# Editing a nanobody against a phage BppU domain protein

The target is a BppU N-terminal domain-containing protein from an uncultured Caudovirales phage.

Target sequence: MSLNFSHIKADTFDQVNFELKINDVAKNLTGAIIRMQLRTNADNVTPALSLTSVGSAGITITSPTAGLFRINTQIIDIPVYDYEYDIEIKFADNTVKTYVQGIFSITQEITR

Starting nanobody: EVQLQASGGGLVQAGGSLRLSCAASGRTFGIKIWAWFRQAPGKEREFVTAIIGGAELRSYTDSVKGRFTISRDNAKNTVYLEMNSLKPEDTAVYYCATSTSNNVLEVKETGIYDYWGQGTQVTVSS

In silico complex, binder last:
């Protein structure tokens, strides 16, 4: 049975570590920029959440030559909604790839 | 519906290696995430690693990063867990799981996984 899964508003989001490999070879992330944005819909010009590896602002490239990065531990305190999101990597050669897109749901906390 | 069969567990000395397999059958169309979890006696089931979609994106918990490698063989609808430099604390029942969810930021949460294998025992002796 499939269960909808979500993150409770204002809870700590525990870090998620990622490794990127192409044909089982680590993808070099030296000079890359990783961004993740959550939006209420395609027409919304302002994201509800914007994370970037620039300045380690929500995303950290932990070992570029090994293809390692993470979404940092952080409090996610944005309004309750089912957001659309993606994770995009711009490589040093200016190639841009979107690796993930989907729905990230924020639900109301009960204890306040 | 999807049936998952995990295998390849066993008894191994510390520092040794094992390769686990998880074969899927049934309606495997639409699987986005393949994951391994483990459960030691008296402990909660915990996330080990995942491989996402057709992309080369993989996730690992800190304690296994650098030692465990997840891979997938699309032709066989099978994922593998290569476990190297095994430690006694790796002793657990290992479960594979699949999800049709795109919610990769929640890969560590058991609730996103639609189907689970029955598990395979890994025992690491000192």
């Amino acid at each position: 049975m499939s269960l909808n899964f979500s993150h409770i508003k204002a809870d700590t989001f525990d870090q998620v570590n990622f490794e990127l490999k192409i044909n089982d070879v680590a993808k070099n992330l030296t000079g890359a920029i990783i961004r993740m944005q959550l939006r209420t819909n395609a027409d919304n010009v302002t994201p509800a959440l914007s994370l970037t590896s620039v300045g380690s602002a929500g995303i950290t490239i932990t070992s570029p030559t090994a293809g390692l990065f993470r979404i940092n531990t952080q409090i996610i305190d944005i309004p309750v909604y089912d957001y659309e999101y993606d994770i995009e990597i711009k490589f040093a050669d200016n190639t841009v790839k979107t690796y993930v897109q989907g729905i990230f749901s924020i639900t109301q906390e009960i204890t306040r | 519906e999807v049936q998952l069969q995990a295998s390849g567990g066993g008894l191994v000395q510390a520092g040794g290696s094992l390769r686990l397999s998880c074969a899927a059958s049934g309606r495997t169309f639409g699987i986005k995430i393949w994951a391994w979890f483990r459960q030691a006696p008296g402990k909660e089931r915990e996330f080990v690693t995942a491989i996402i979609g057709g992309a080369e994106l993989r996730s690992y918990t800190d304690s296994v990063k650098g030692r465990f490698t997840i891979s997938r063989d699309n032709a066989k609808n099978t994922v593998y867990l290569e476990m190297n430099s095994l430690k006694p604390e790796d002793t657990a029942v290992y479960y594979c799981a699949t999800s049709t969810s795109n919610n990769v930021l929640e890969v560590k949460e058991t609730g996103i996984y639609d189907y689970w294998g029955q598990g395979t025992q890994v025992t690491v002796s000192s």

Every structure and outcome here is a computed prediction, untested by experiment.

## 1. What do Leu57→Trp, Arg58→Lys, Ser59→Gly and Glu109→Tyr do to the nanobody?

This candidate ranks worse than the starting design, which remains the reference. There, binder Leu57 and Ser59 rest against target Phe18, and Arg58 forms a salt bridge with target Asp24. The candidate cannot be placed reliably, so its contacts are unknown.

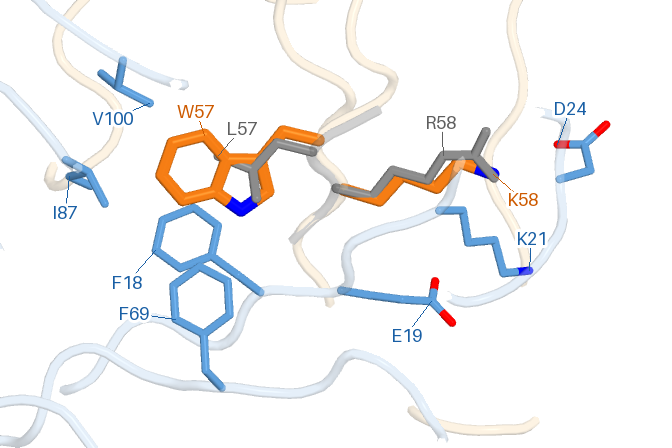
Leu57→Trp and Arg58→Lys overlaid on the reference pose near target Phe18 and Asp24, with old side chains gray, new ones orange and target residues blue. Each close-up shows one of several predicted models, with close polar atoms joined by dashes; the text goes by what most predictions agree on, which may be fewer bonds.

## 2. How does Glu109→Lys fare alone?

Predicted binding is greatly improved, making this the reference. Binder Glu109 has no steady contact, and lysine only grazes target Ser6 and His7, while binder Asn103 loses a hydrogen bond to target Ile103. The charge reversal may help, but the contacts do not explain the gain.

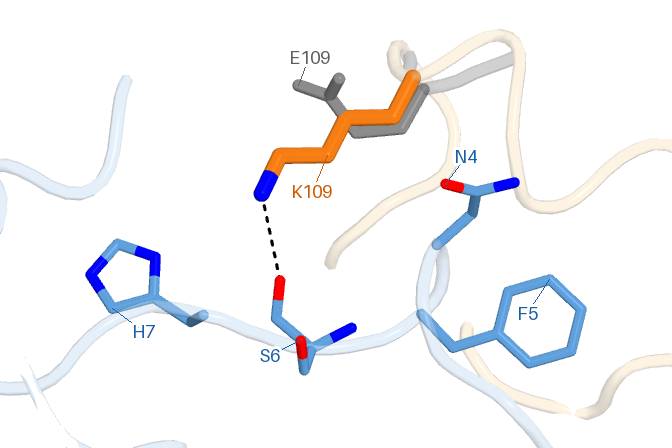
Glu109→Lys beside target Ser6 and His7.

## 3. What about Arg58→Thr, Asn103→Val, Glu106→Asp and Gly111→Ser?

The candidate ranks far worse, and its pose is uncertain. Threonine cannot keep the salt bridge to target Asp24, and valine lacks asparagine's polar group for bonding to the target's Phe5 backbone. Either might contribute.

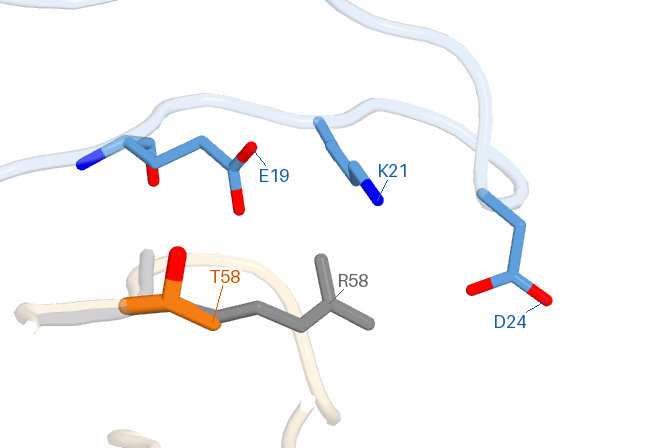
Arg58→Thr overlaid on the reference pose near target Glu19, Lys21 and Asp24.

## 4. What follows from Ala55→Ser and Gly111→His?

Predicted binding is sharply reduced. Serine meets target Tyr99, where alanine has no steady partner. Histidine hydrogen-bonds to the target's Ser6 backbone, whereas glycine only brushes Phe5. These added contacts leave the drop unexplained.

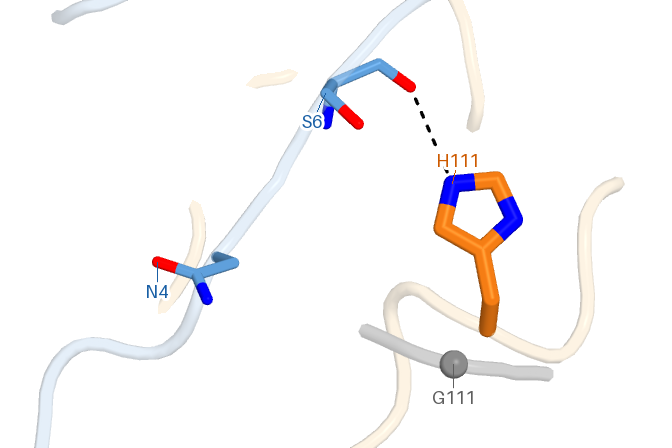
Gly111→His beside target Asn4 and Ser6.

## 5. How do Asn103→Leu and Glu106→Arg compare?

Together they rank far worse. Position 103 trades a hydrogen bond to target Phe5 for packing against Ile103. Position 106 leaves target Phe5 and Phe104 to bond with the Ser105 backbone. Binder Tyr60 also loses its bond to target Asn17, so the cost may be spread across the interface.

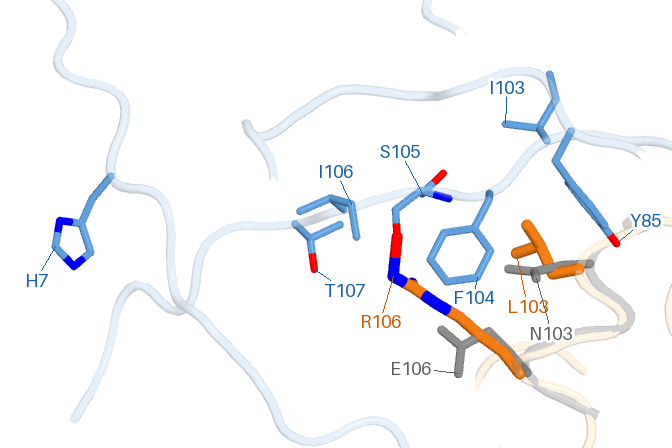
Glu106→Arg and Asn103→Leu near target Ile103, Phe104 and Ser105.

## 6. What happens with Ala55→Gly, Glu56→Asp, Glu106→Tyr and Asp114→Asn?

The set is predicted to improve binding, and all four edits enter the reference. Asp56 keeps the backbone pairing with target Lys21 but drops a salt bridge to Lys97. Tyr106 adds target Ser6 to its Phe5 and Phe104 contacts, and Asn114 newly engages target Met1 and Leu3. Better coverage of the target's N-terminal segment is a plausible reason, though no edit is isolated.

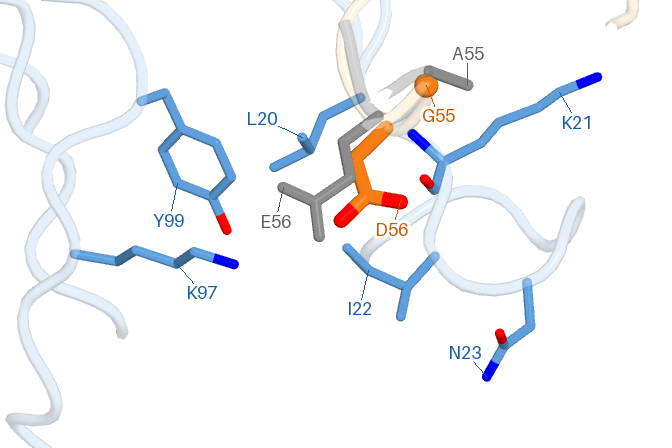
Glu56→Asp and Ala55→Gly near target Lys21, Ile22 and Lys97.

## 7. Where do Leu57→Met, Ser59→His, Gly111→Ile and Asn114→Val lead?

They rank far worse, with no dependable pose to show why. The edits alter two binder residues lying against target Phe18 and two beside target Leu3, so either patch could be disturbed.

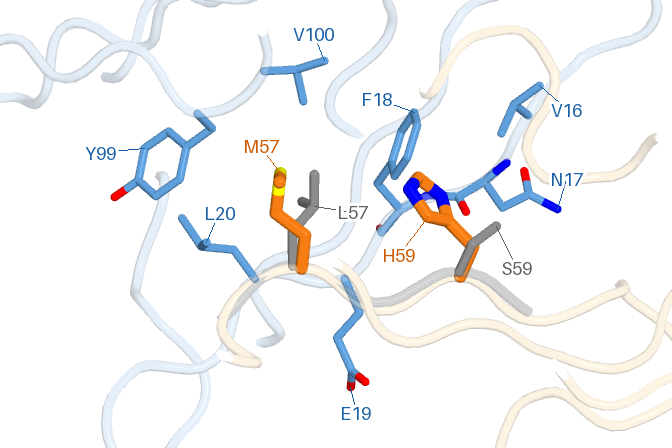
Leu57→Met and Ser59→His overlaid on the reference pose near target Asn17 and Phe18.

## 8. What comes of Leu57→Trp, Thr100→Trp, Asn103→Trp and Tyr106→Trp?

The four tryptophans are predicted to impair binding severely. Trp57 reaches beyond target Phe18 and Phe69 to Leu20, Ile87, Tyr99 and Val100. However, position 106 loses target Phe5 and Ser6, and binder Val104 loses its backbone bond to target Tyr85. Extra bulk may spoil the fit elsewhere.

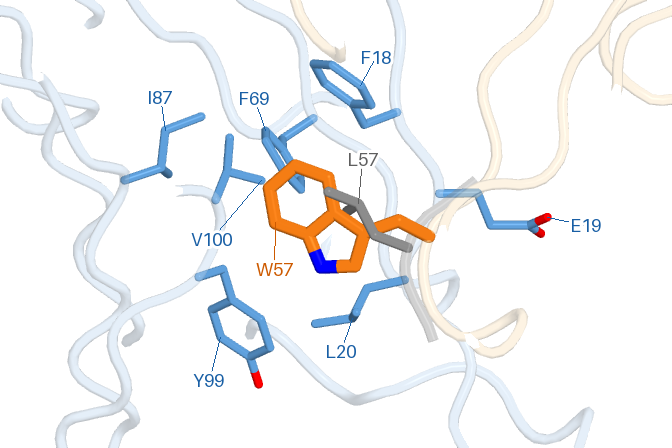
Leu57→Trp among target Phe18, Leu20, Phe69 and Tyr99.

## 9. How do Arg58→Pro, Asn103→Gly, Leu105→Glu and Lys109→Thr perform?

Predicted binding is greatly reduced. Without a trustworthy pose, chemistry offers two suspects. Proline lacks the amide hydrogen used in strand pairing, and position 58 pairs with target Glu19. Glutamate puts charge where leucine nestles among target Phe13, Met36, Tyr85 and Phe104.

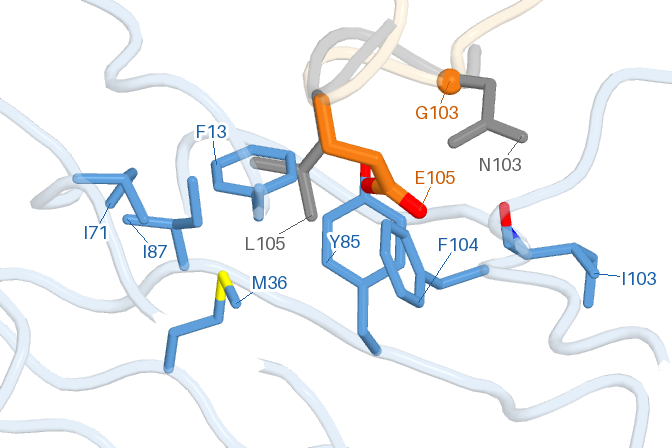
Leu105→Glu and Asn103→Gly overlaid on the reference pose near target Phe13, Met36 and Tyr85.

## 10. What is the effect of Leu57→Ile and Lys109→Phe?

The pair ranks far worse. Isoleucine keeps target Phe18 but exchanges Phe69 for Leu20 and Tyr99. Phenylalanine lies against target Phe5, as lysine does. The altered branching or the lost positive charge could be responsible.

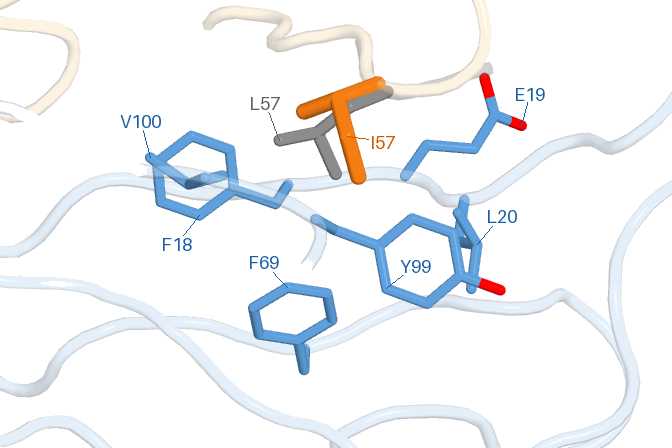
Leu57→Ile near target Phe18, Leu20, Phe69 and Tyr99.

## 11. And Leu57→Gly with Tyr106→Trp?

These edits are predicted to impair binding greatly, and the nanobody sits differently. Position 57 leaves target Phe18 and Phe69 to skim Leu3 through Phe5, while position 106 moves from target Phe5, Ser6 and Phe104 to Lys21. Removing leucine may release an anchor.

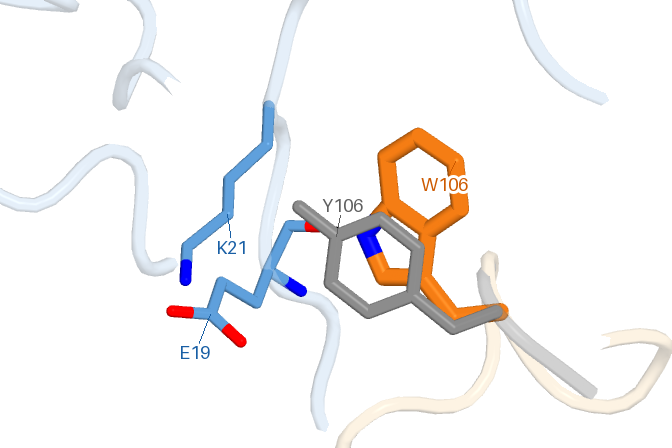
Tyr106→Trp near target Glu19 and Lys21, with the reference overlaid on the new pose.

## 12. Do Tyr106→Ile and Gly111→Ala make a difference?

Predicted binding is essentially unchanged, and the reference stays. Isoleucine keeps target Phe5 but loses Ser6 and Phe104, and binder Lys65 leaves target Leu68. Alanine meets target Phe5 more fully than glycine does, perhaps compensating.

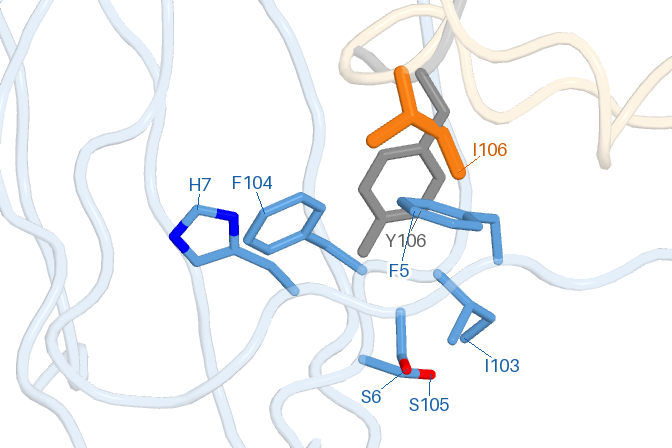
Tyr106→Ile near target Phe5, Ser6 and Phe104.

## 13. What do Ile52→Asp and Asn102→Phe bring?

The candidate ranks far worse. Aspartate gives up isoleucine's contact with target Phe18, while phenylalanine, like asparagine, only grazes target Tyr85, Val100 and Gln101. Lost hydrophobic packing may matter, even though binder Asp56 gains a salt bridge to target Lys97.

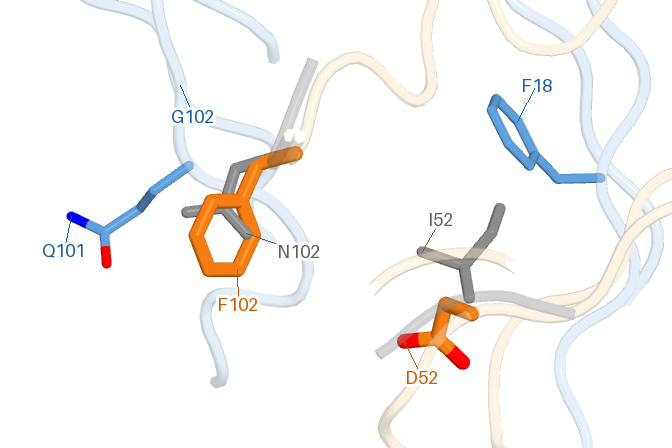
Asn102→Phe and Ile52→Asp near target Phe18, Gln101 and Gly102.

## 14. How do Arg58→Phe and Tyr106→Arg fare?

They rank better and become part of the reference. Phe58 keeps the backbone pairing with target Glu19 and lies across Glu19 and Lys21. It gives up the salt bridge to target Asp24 but removes a like charge beside Lys21.

Arg106 retains tyrosine's packing and adds hydrogen bonds to the target backbone at Asn4 and Ser6. Binder Gly111 now pairs with target Asn4, and binder Ser101 and Trp116 meet target Phe5 and Met1, respectively. Either edit could drive the gain. Arg106 binds differently in candidate 5, so its value probably depends on its neighbours.

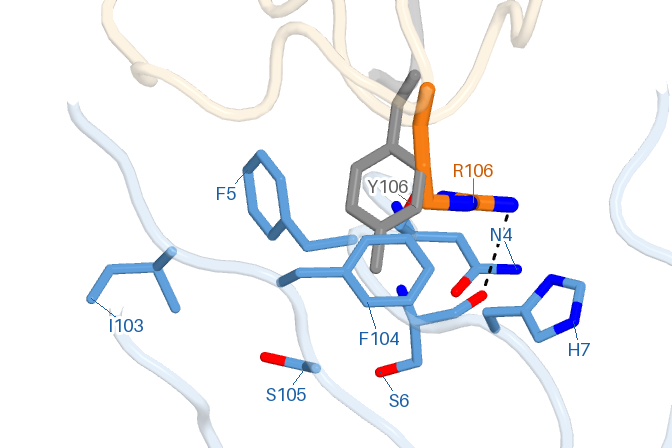
Tyr106→Arg near target Asn4, Phe5, Ser6 and Phe104.

## 15. What about Asp56→Thr, Asn102→Tyr, Leu105→Tyr and Val107→Leu?

Predicted binding falls steeply, and no clear pose emerges. Tyrosine may be too large for leucine's place beside target Phe13 and Met36. Replacing binder Asn102 also risks its hydrogen bonds to target Tyr85 and Gln101.

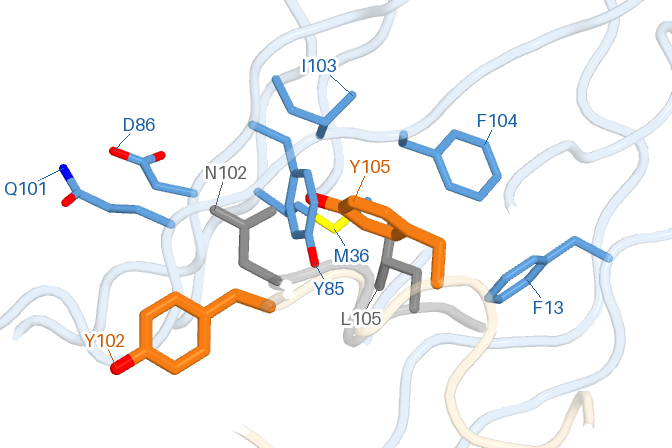
Leu105→Tyr and Asn102→Tyr overlaid on the reference pose near target Phe13, Tyr85 and Gln101.

## 16. What results from Gly55→Ser, Asp56→Glu, Asn103→Val and Tyr113→Asn?

This set ranks far worse. Binder Asn103 hydrogen-bonds to the target's Phe5 backbone, which a valine side chain cannot do. With the placement unresolved, that remains only a possible cause.

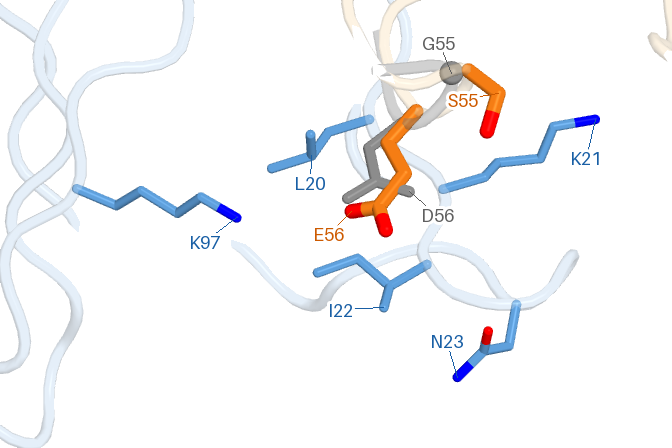
Asp56→Glu and Gly55→Ser overlaid on the reference pose near target Lys21 and Ile22.

## 17. How do Gly55→Ser, Phe58→Arg, Arg106→Glu and Ile112→Gly compare?

They are predicted to impair binding markedly. Arg58 recovers the salt bridge to target Asp24, but Glu106 lacks arginine's bonds to target Asn4 and Ser6, and Gly112 loses firm contact with target Phe5. A looser hold on the N-terminal segment may explain the result.

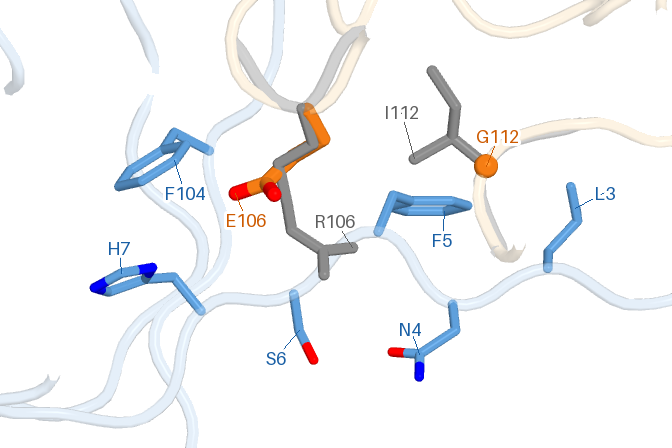
Arg106→Glu and Ile112→Gly near target Asn4, Phe5 and Ser6.

## 18. What does Gly111→Ser do alone?

It ranks far worse. Glycine's backbone bond to target Asn4 disappears, and serine finds no steady partner. Binder Ser101 and Asn103 also lose contacts with target Phe5, despite gains elsewhere. This close approach seems to favor glycine, although alanine is tolerated in candidate 12, whose reference lacks the Asn4 bond.

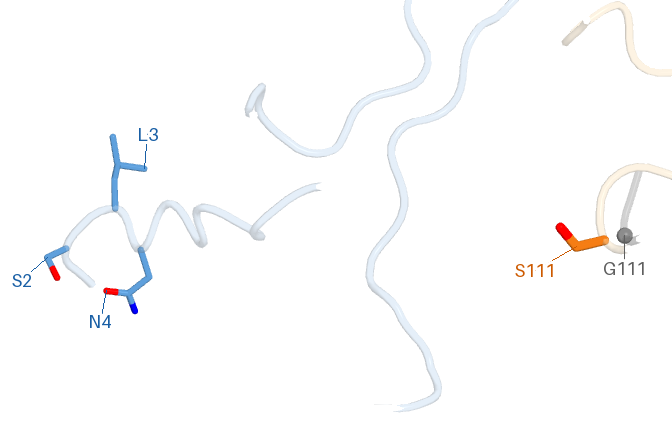
Gly111→Ser near target Ser2, Leu3 and Asn4.

## Which design ranks highest?

Candidate 14 does, ranking far better than the start, with a confidently predicted interface. It carries Ala55→Gly, Glu56→Asp, Arg58→Phe, Glu106→Arg, Glu109→Lys and Asp114→Asn.

Final nanobody: EVQLQASGGGLVQAGGSLRLSCAASGRTFGIKIWAWFRQAPGKEREFVTAIIGGGDLFSYTDSVKGRFTISRDNAKNTVYLEMNSLKPEDTAVYYCATSTSNNVLRVKKTGIYNYWGQGTQVTVSS

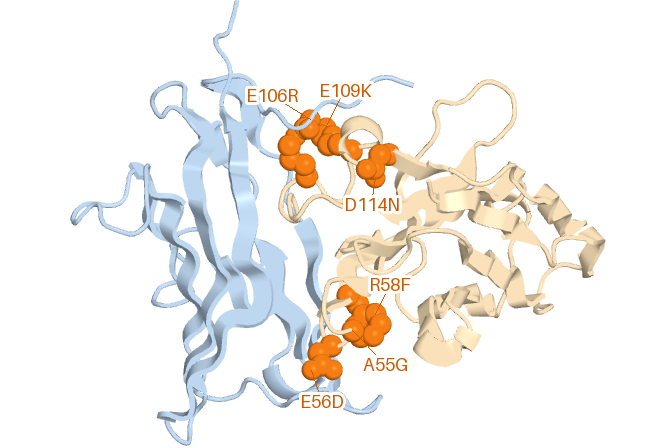
The final complex, with the target pale blue, the binder pale orange and side chains that differ from the start as orange spheres.

## What does this target want from a binder?

The predictions favor a CDR2 loop whose positions 56 and 58 pair with the target backbone at Lys21 and Glu19, with hydrophobic binder Ile52 and Leu57 covering target Phe18. Uncharged phenylalanine suits position 58, at least alongside Arg106.

In CDR3, they favor leucine at 105, among target Phe13, Met36, Tyr85 and Phe104, and hydrogen-bonding asparagines at 102 and 103. The target's N-terminal segment is held by a long hydrogen-bond donor at binder 106, glycine at 111 and hydrophobic isoleucine at 112. Lysine in place of glutamate at 109 is the only gain traced to a single edit.

The predictions argue against serine at 111. Less certainly, since those edits come in groups, they disfavor replacing binder Leu57 or Asn103, putting charge at 52 or 105, and adding bulk at 102, 105 or 111. More contacts alone do not ensure better predicted binding.